Reshaping a nanobody against a Bacillota alpha/beta fold hydrolase

The starting design is a 117-residue nanobody with no settled position on its target, an alpha/beta fold hydrolase from Bacillota. The target sequence may represent just one domain of that protein.

Target sequence: MIEEMIELDHIGINVRYSLNDKSVVLFLHFSGGNLNMWEGILPQFQNKYGIIVPDFRGHGKSDKPLTGYHIDDMANDIYLLLEKLNVKRCHIVGSSMGAEIGLSLAASHPRARPIPHM

Starting nanobody: QVQLQESGGGLVQPGGSLRLSCAASGSDISTNFVGWYRQAPGKQREPVAISLPGGQTNYAEPVKGRFTISRDNAQNKVYLQMNSLKPEDTAVYYCWLFEFSRPKDSWGQGTQVTVSS

Backbone model:
Amino acid sequence: MIEEMIELDHIGINVRYSLNDKSVVLFLHFSGGNLNMWEGILPQFQNKYGIIVPDFRGHGKSDKPLTGYHIDDMANDIYLLLEKLNVKRCHIVGSSMGAEIGLSLAASHPRARPIPHM
Amino acid sequence: QVQLQESGGGLVQPGGSLRLSCAASGSDISTNFVGWYRQAPGKQREPVAISLPGGQTNYAEPVKGRFTISRDNAQNKVYLQMNSLKPEDTAVYYCWLFEFSRPKDSWGQGTQVTVSS
């Protein structure tokens, strides 16, 4: 898996990812968390799926702007990340805040499909 | 209901210091976004400092190195330490809290800071 900062419109987002010709799963962390929360689960997915695991703005190694922390702002970051990675369809696994952002992303961008993580 | 009450504003000479306090009730600040905004006469309200749920902070460029935001989660309070104050810092300062899971911005009534000789 690769981990790098990807520059979006005026914001850098840290992301850990491994893409292949298989279906893609996007993992979205909870408020106050970071991409490392998924470390224990990722091995089960790595050989079966493409994987994208970002740090949201204000979290982990991503940029921490003064504003833009509403659901729609954060969903737009993820949308732009998917465009940069040339990912047109994905399944979404989100925890709490990540689940809400995943729903907003799916509502705005119908090819992203949330799988709510309870 | 979330209520935010600012205190600690006042008149201070250039180069002086003030510490603003914000007492929050009706929500636990430990899991929320908190911060300070300011509004000078005739200008729009602008962000000054933010404290993120993960404990990291950020500041507007004009105040970096002079202002420090902090939290006291046990007392449910947010602070803004303002050092090396300049006349340009004169504004009403507002405490801000954002509850992501119920998406709701909450604002205090503001405290006046005046930096003048």
């Amino acid at each position: 898996m690769i981990e790098e900062m990807i520059e979006l419109d005026h914001i850098g987002i840290n992301v850990r990812y491994s893409l292949n010709d298989k279906s893609v799963v996007l993992f979205l962390h909870f408020s106050g968390g970071n991409l490392n929360m998924w470390e224990g689960i990722l091995p089960q997915f790595q050989n079966k799926y493409g994987i994208i695991v970002p740090d949201f703005r204000g979290h982990g190694k991503s940029d921490k702007p003064l504003t833009g922390y509403h659901i729609d702002d954060m969903a737009n970051d993820i949308y732009l990340l998917l465009e940069k990675l040339n990912v047109k369809r994905c399944h979404i696994v989100g925890s709490s805040m990540g689940a809400e952002i995943g729903l907003s992303l799916a509502a705005s961008h119908p090819r992203a499909r949330p799988i709510p993580h309870m | 209901q979330v209520q935010l009450q600012e205190s600690g504003g006042g008149l201070v000479q250039p180069g002086g210091s003030l510490r603003l306090s914000c007492a929050a009730s009706g929500s636990d600040i430990s899991t929320n976004f908190v911060g300070w905004y300011r509004q000078a006469p005739g200008k729009q309200r602008e962000p000054v400092a933010i404290s993120l749920p993960g404990g990291q902070t950020n500041y507007a460029e004009p105040v970096k190195g002079r202002f420090t935001i902090s939290r006291d989660n046990a007392q449910n309070k947010v602070y803004l330490q303002m050092n090396s104050l300049k006349p340009e810092d004169t504004a009403v300062y507002y405490c801000w809290l954002f509850e992501f899971s119920r998406p709701k911005d909450s604002w205090g009534q503001g405290t006046q800071v005046t930096v003048s000789s």

All structures and outcomes here are computed rather than measured, with each mutation's effect inferred from a prediction of the complex. Residues are numbered sequentially along each chain, not by an antibody scheme. Each round mutates the best design so far, called the reference, and is judged against it.

1. Asp105→Gln, in the binder's CDR3 loop, leaves the nanobody a weaker predicted binder. The mutation trades a negative charge for a longer, neutral amide. Neither version is placed reliably on the target, so no contact can be blamed, and the starting design remains the reference.

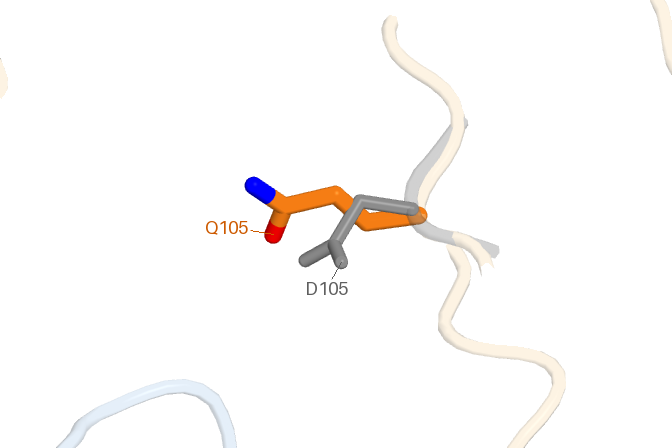
Asp105→Gln, with the old binder laid onto the new pose and no target residue near enough to draw; close-ups show the old side chain in gray, the new one in orange and target residues in blue. Here and below, any dashes link polar atoms that lie close in one sampled model; the text follows the consensus of the predictions, so the two can differ.

2. With Leu52→Tyr applied in CDR2, predicted binding to the target is reduced. A branched aliphatic side chain becomes a larger ring with a hydroxyl group. The binding position stays uncertain, leaving no structural explanation, and Leu52 is kept.

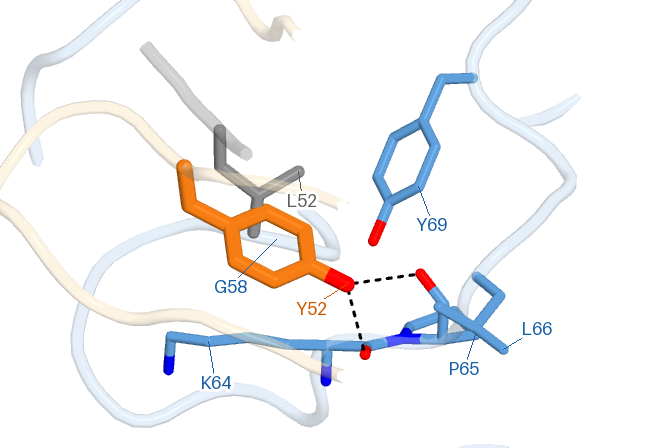
Leu52→Tyr, with target residues Gly58, Lys64, Pro65, Leu66 and Tyr69.

3. The computed affinity of the Asp105→His variant, set against the reference, comes out behind. Like glutamine, histidine removes the negative charge from this CDR3 position, this time adding a ring. No dependable interface emerges, and the mutation is dropped.

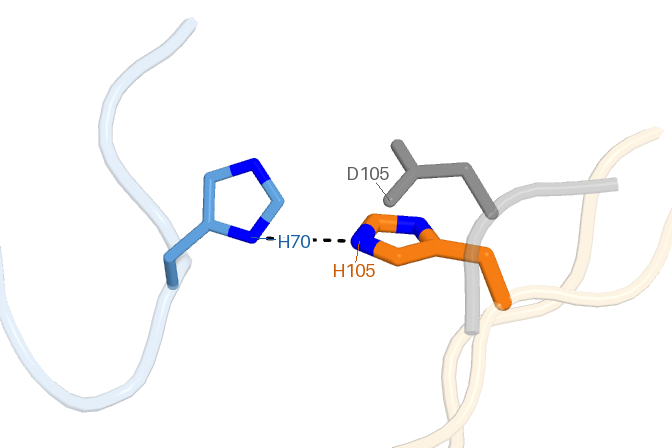
Asp105→His, with the target's His70.

4. Ile50→Phe, in CDR2, makes for a weaker binder in the prediction. The position stays hydrophobic but becomes bulkier and aromatic. The extra size may be unwelcome, though the placement is too uncertain to show a clash. Ile50 stays.

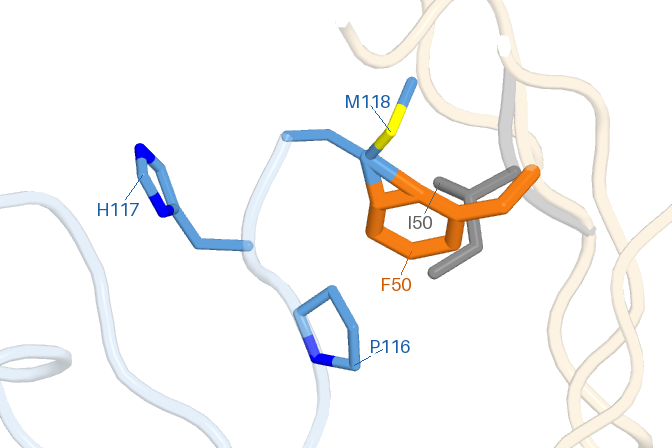
Ile50→Phe, with the old binder laid onto the new pose and target residues Pro116, His117 and Met118.

5. With Ile50→Val applied, binding is expected to stay about the same. Valine keeps isoleucine's branching next to the backbone and is just one carbon smaller, which may be why it is tolerated. The nanobody still has no clear resting place, and the reference is unchanged.

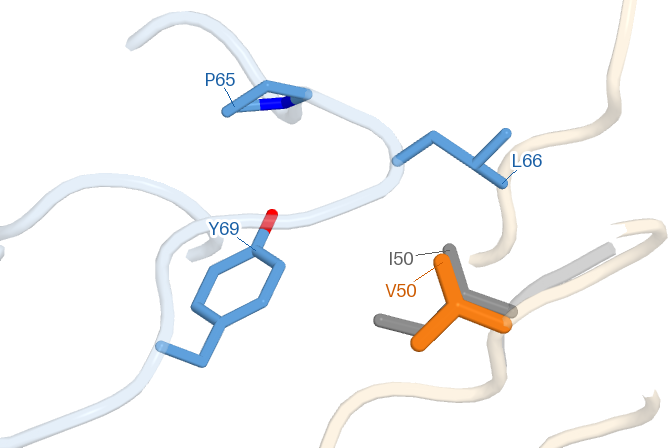
Ile50→Val, with target residues Pro65, Leu66 and Tyr69.

6. The predicted affinity of the Leu52→Ala variant falls short of the reference. Trimming this CDR2 side chain to a methyl group removes most of its hydrophobic surface. Both a larger and a smaller residue have now lost to leucine, although no trustworthy pose shows why. Leucine is retained.

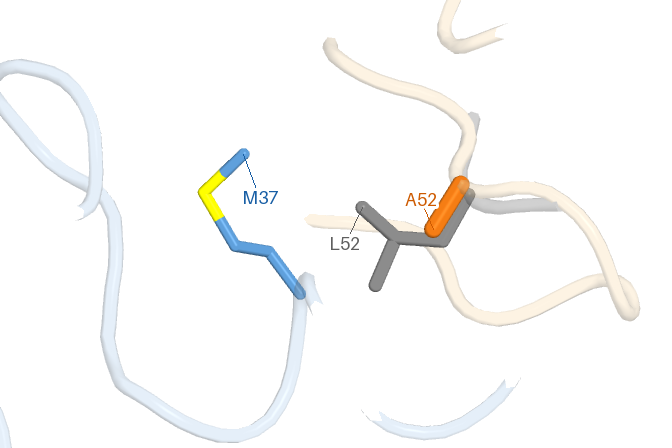
Leu52→Ala, with the old binder laid onto the new pose and the target's Met37.

7. Asp105→Glu leaves the nanobody a weaker binder in the model. Glutamate keeps the negative charge and carries it one carbon farther out, so charge alone does not seem to account for the preference for aspartate. The pose remains unresolved, and the mutation is discarded.

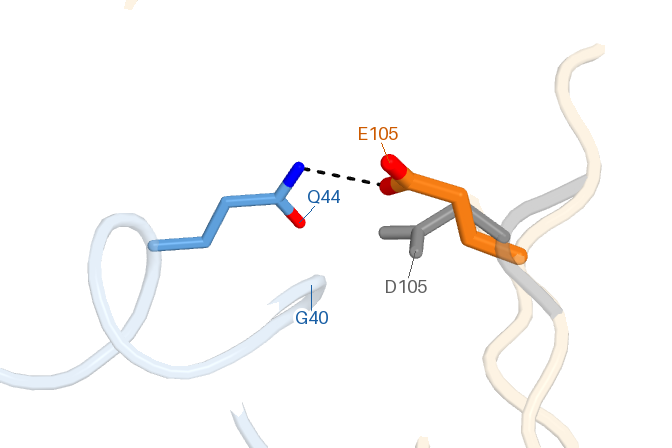
Asp105→Glu, with the old binder laid onto the new pose and target residues Gly40 and Gln44.

8. With Ile50→Met applied, computed binding is reduced. Methionine is hydrophobic too, but unbranched and flexible. Alongside the phenylalanine and valine results, this hints that position 50 prefers a compact, branched side chain, though there are no reliable contacts to confirm it. Ile50 stays.

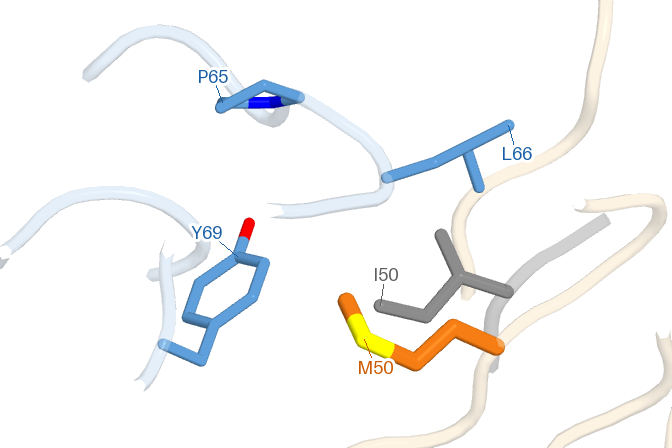
Ile50→Met, with target residues Pro65, Leu66 and Tyr69.

9. The modelled affinity of the Pro53→Val variant comes out behind the reference. Proline restricts the backbone, so replacing it could loosen CDR2. That is only a guess while the nanobody's position is undefined. The proline is kept.

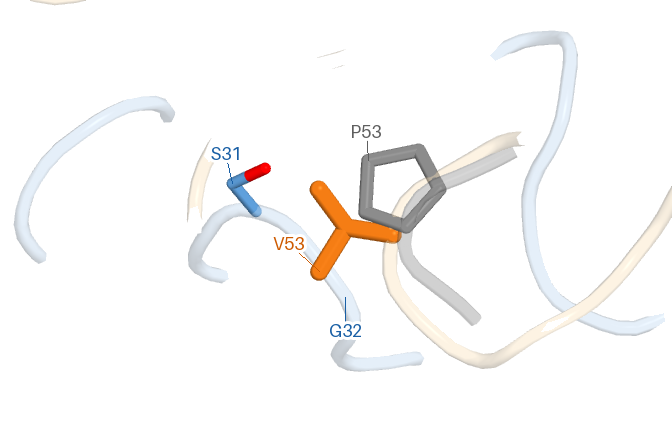
Pro53→Val, with target residues Ser31 and Gly32.

10. Asp105→Ser yields a weaker predicted binder. A small, neutral hydroxyl side chain joins glutamine, histidine and glutamate in failing to match aspartate. Again there is no firm pose to interpret, and the starting design is still the reference.

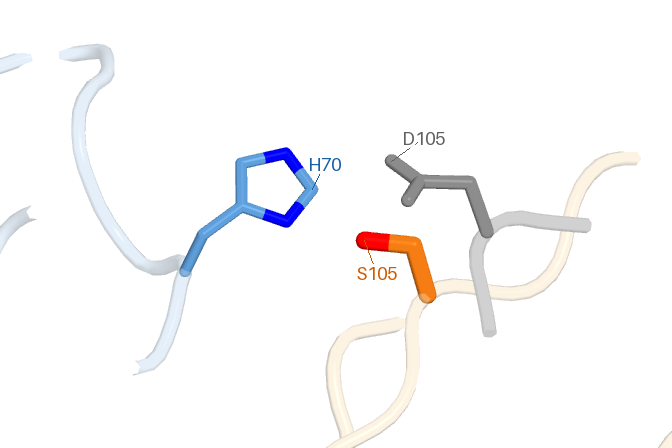
Asp105→Ser, with the target's His70.

11. With Phe98→His applied in CDR3, predicted binding is greatly enhanced. The nanobody goes from an uncertain placement to a defined one, in which His98 lies against the target's Tyr69 and His70 and forms a hydrogen bond to the backbone of Tyr69. Histidine keeps a flat ring for packing but adds nitrogens that can hydrogen-bond, which phenylalanine's ring lacks. That directional link to a target loop plausibly anchors the whole pose. This variant becomes the reference.

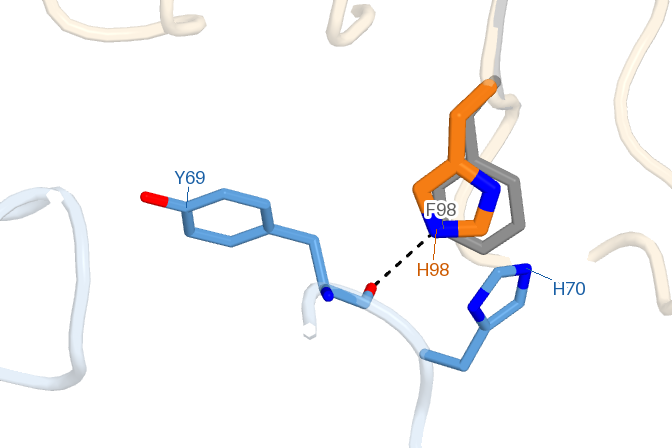
Phe98→His, with target residues Tyr69 and His70.

12. The predicted affinity of a variant combining Ile50→Ala and Leu52→Val in CDR2 with Phe100→Tyr and Ser101→Glu in CDR3 comes out far behind. The defined pose is lost. In the reference, Ile50 rests on the target's Leu66 and Tyr69, and Leu52 on its Gly58, Lys64 and Tyr69. The binder's Phe100 sits against target Ile71, Met97, Glu100 and Ile101, while its Ser101 just grazes that same glutamate. Shrinking both CDR2 residues may strip away useful packing, and the new Glu101 may be repelled by the target's Glu100, but the four effects cannot be separated. None is carried forward.

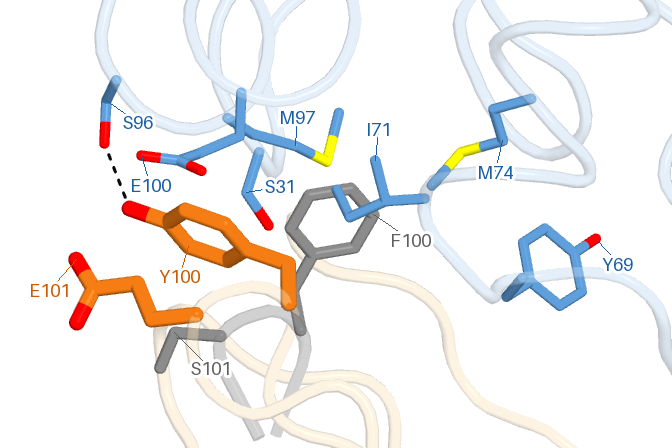
Phe100→Tyr and Ser101→Glu, with target residues including Ile71, Ser96, Met97 and Glu100.

13. Tyr59→Ile, in CDR2, leaves the nanobody a weaker binder by prediction. Tyrosine only brushes the target's Leu66, and isoleucine does the same, so the contacts do not explain the loss. The ring may matter more to the nanobody's own structure than to the interface. Tyr59 stays.

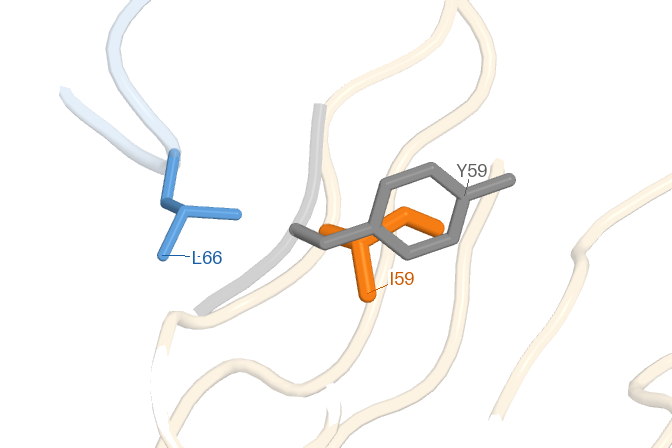
Tyr59→Ile, with the target's Leu66.

14. With Phe100→His applied in CDR3, computed binding is enhanced. The smaller ring gives up phenylalanine's packing against target Ile71, Glu100 and Ile101, but stays against Met97 and now forms a hydrogen bond with Glu100. This spot mixes hydrophobic side chains with an acidic one, and a ring with a polar group appears to suit it better than a purely nonpolar ring. His100 joins His98 in the new reference.

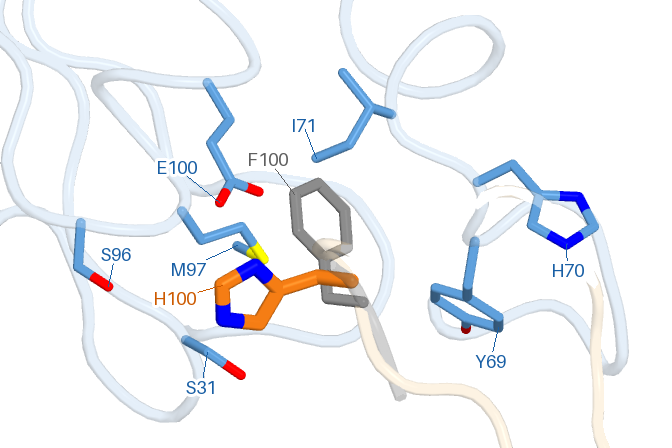
Phe100→His, with target residues including Ile71, Ser96, Met97 and Glu100.

15. The expected affinity of the Thr31→His variant, set against the reference, comes out about even. This CDR1 position goes from a glancing touch on the target's Ser31 to a hydrogen bond with it. The bond uses the binder's backbone, so it need not depend on histidine's ring, and it brings no clear net benefit. The reference keeps threonine.

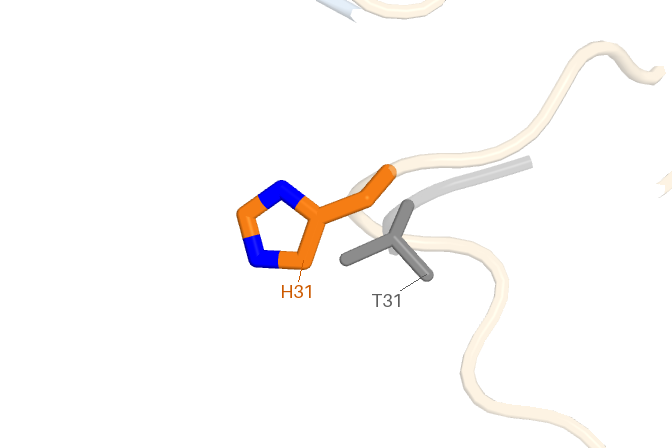
Thr31→His, with no target residue near enough to draw.

16. Thr31→Gly in CDR1, Gln56→Asp in CDR2, and His100→Tyr and Pro103→Asp in CDR3 together make the nanobody a stronger predicted binder. Gly31 forms a backbone hydrogen bond to the target's Ser31, as histidine did there. Asp56 keeps glutamine's packing against target Lys64 and adds a salt bridge to its positive charge. Tyr100 stays against Met97, reaches the target's Ser31 and exchanges the hydrogen bond to Glu100 for one to Ser96. Where Pro103 only skimmed target His70, Asp103 nestles against His70 and Ile71 and hydrogen-bonds to the Ile71 backbone. The binder's unchanged Pro53 also gains packing on target Gly32. The added polar pairings are a plausible source of the gain, but no single mutation can take the credit. All four enter the reference.

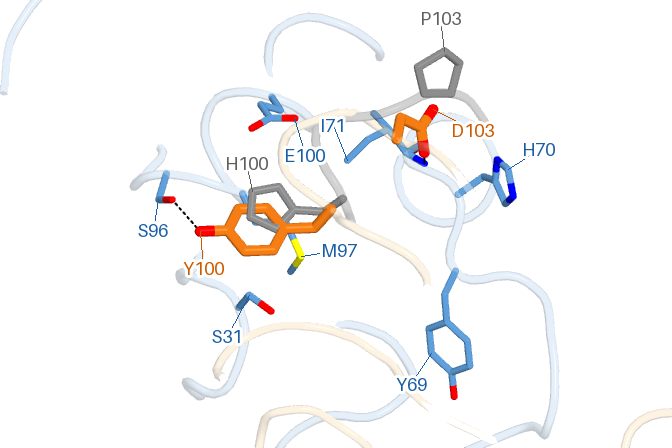
His100→Tyr and Pro103→Asp, with target residues including Ser31, His70, Ile71, Ser96 and Met97.

17. With Leu52→Val applied on its own, predicted binding is reduced. Valine still meets the target's Gly58 and Tyr69 but no longer reaches Lys64, and the neighbouring Pro53 loses its packing on target Gly32. Leucine's extra length seems to help seat CDR2. Reach cannot be the whole story, since the larger tyrosine also lost in round 2, albeit without a settled pose. Leu52 stays.

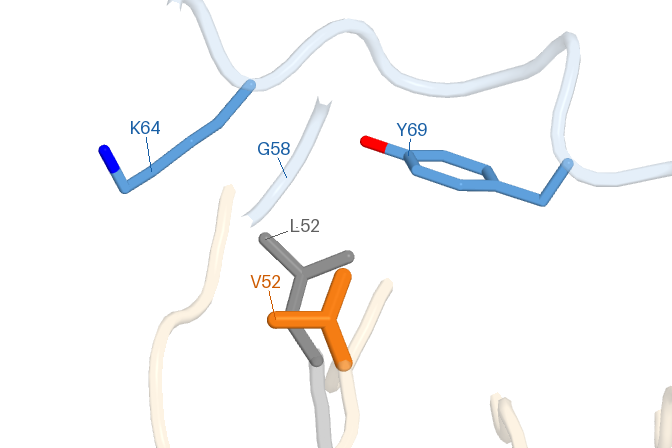
Leu52→Val, with target residues Gly58, Lys64 and Tyr69.

18. The computed affinity of a variant carrying Phe33→Trp in CDR1 and Tyr100→Phe, Ser101→Lys and Asp105→Asn in CDR3 comes out far behind the reference. The pose shifts. Trp33 keeps the phenylalanine's contacts with target Tyr69 and Met97 but exchanges His59 for Met74. Phe100, lacking a hydroxyl, loses the hydrogen bond to Ser96 and the packing on target Ser31, and lies against Met97 and Glu100. Lys101 finds no lasting partner, even though the serine it replaces grazed the acidic Glu100. Asn105 keeps aspartate's hydrogen bond to target His70 but not its packing, and Pro53 comes away from Gly32. The bulkier tryptophan and the missing hydroxyl could both contribute, but neither is tested alone. The set is discarded.

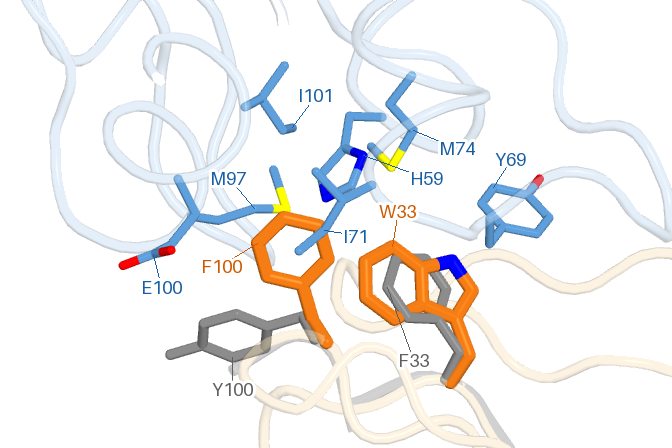
Tyr100→Phe and Phe33→Trp, with target residues including His59, Tyr69, Met74, Met97 and Glu100.

19. Leu52→Phe and Pro53→Ala in CDR2, together with Tyr100→Phe and Arg102→Leu in CDR3, leave the nanobody a weaker binder in the model. Phe52 meets the same target residues as leucine, while Ala53 only grazes Gly32, where proline pressed against both Ser31 and Gly32. Phe100 keeps target Ser31 and Met97 and adds Met74, but cannot hydrogen-bond to Ser96. Position 102 makes no lasting contact as either residue. Elsewhere, the binder's Phe33 trades Met97 for Gly58 and its Asp103 gains a hydrogen bond to His70, while Pro47 loses target Thr67 and Ile50 loses target Tyr69. The lost packing and the missing Ser96 bond may outweigh the gains, though the blame cannot be divided. The reference stands.

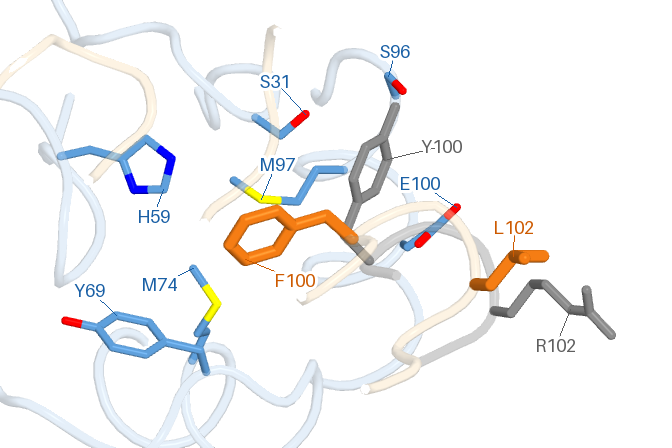
Tyr100→Phe and Arg102→Leu, with target residues including Ser31, Met74, Ser96 and Met97.

The best design overall comes from round 16. It differs from the start by Thr31→Gly, Gln56→Asp, Phe98→His, Phe100→Tyr and Pro103→Asp, has a confidently modelled interface, and is predicted to bind far better than the starting nanobody.

Final nanobody: QVQLQESGGGLVQPGGSLRLSCAASGSDISGNFVGWYRQAPGKQREPVAISLPGGDTNYAEPVKGRFTISRDNAQNKVYLQMNSLKPEDTAVYYCWLHEYSRDKDSWGQGTQVTVSS

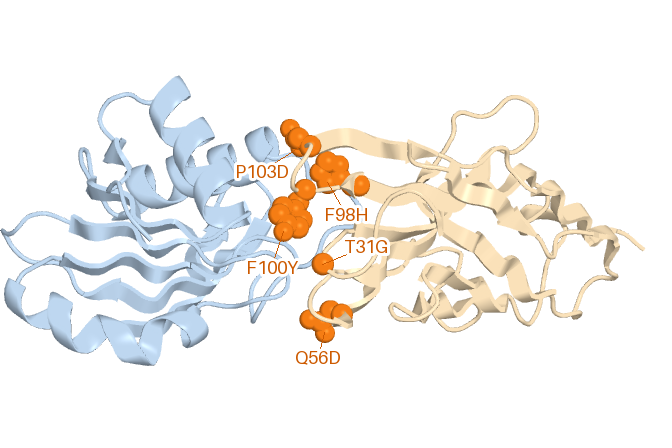
The whole final complex, with the target in pale blue, the binder in pale orange and the side chains that differ from the start as orange spheres.

What does this target want from a binder? The site is mostly loops, with Ile71, Met97 and Glu100 contributed by helices, and the predictions favor rings that both pack and hydrogen-bond there. The clearest case is the binder's His98, which grips the target's Tyr69 and His70. At binder position 100, histidine bonded to target Glu100 is favored over phenylalanine. Tyrosine bonded to Ser96 serves in the best design, though it was only ever introduced alongside other mutations.

The predictions also favor moderately sized hydrophobic side chains around the target's Tyr69. The binder's Ile50 covers Leu66 and Tyr69, Leu52 spans Gly58, Lys64 and Tyr69, and Phe33 meets His59, Tyr69 and Met97. The binder's Pro53 rests on target Ser31 and Gly32, and its framework Pro47 on Leu66 and Thr67.

Short polar side chains complete the favored interface. The binder's Asp56 pairs with the charge of target Lys64, and its Asn58 bonds to that residue's backbone. Asp103 and Asp105 engage the target's His70, with Asp103 also bonding to the Ile71 backbone. Gly31 adds a backbone hydrogen bond to target Ser31, but a similar bond made little difference when gained alone.

The predictions argue against phenylalanine at binder positions 98 and 100, against shortening Leu52 and against swapping Tyr59 for isoleucine. They also discourage enlarging Leu52, replacing Pro53 or Asp105, and putting phenylalanine or methionine at position 50, although that evidence comes from uncertain poses or combined mutations. Tryptophan at 33 and either charge at 101 appear only in combinations predicted to bind far worse, so they are suspects without individual proof.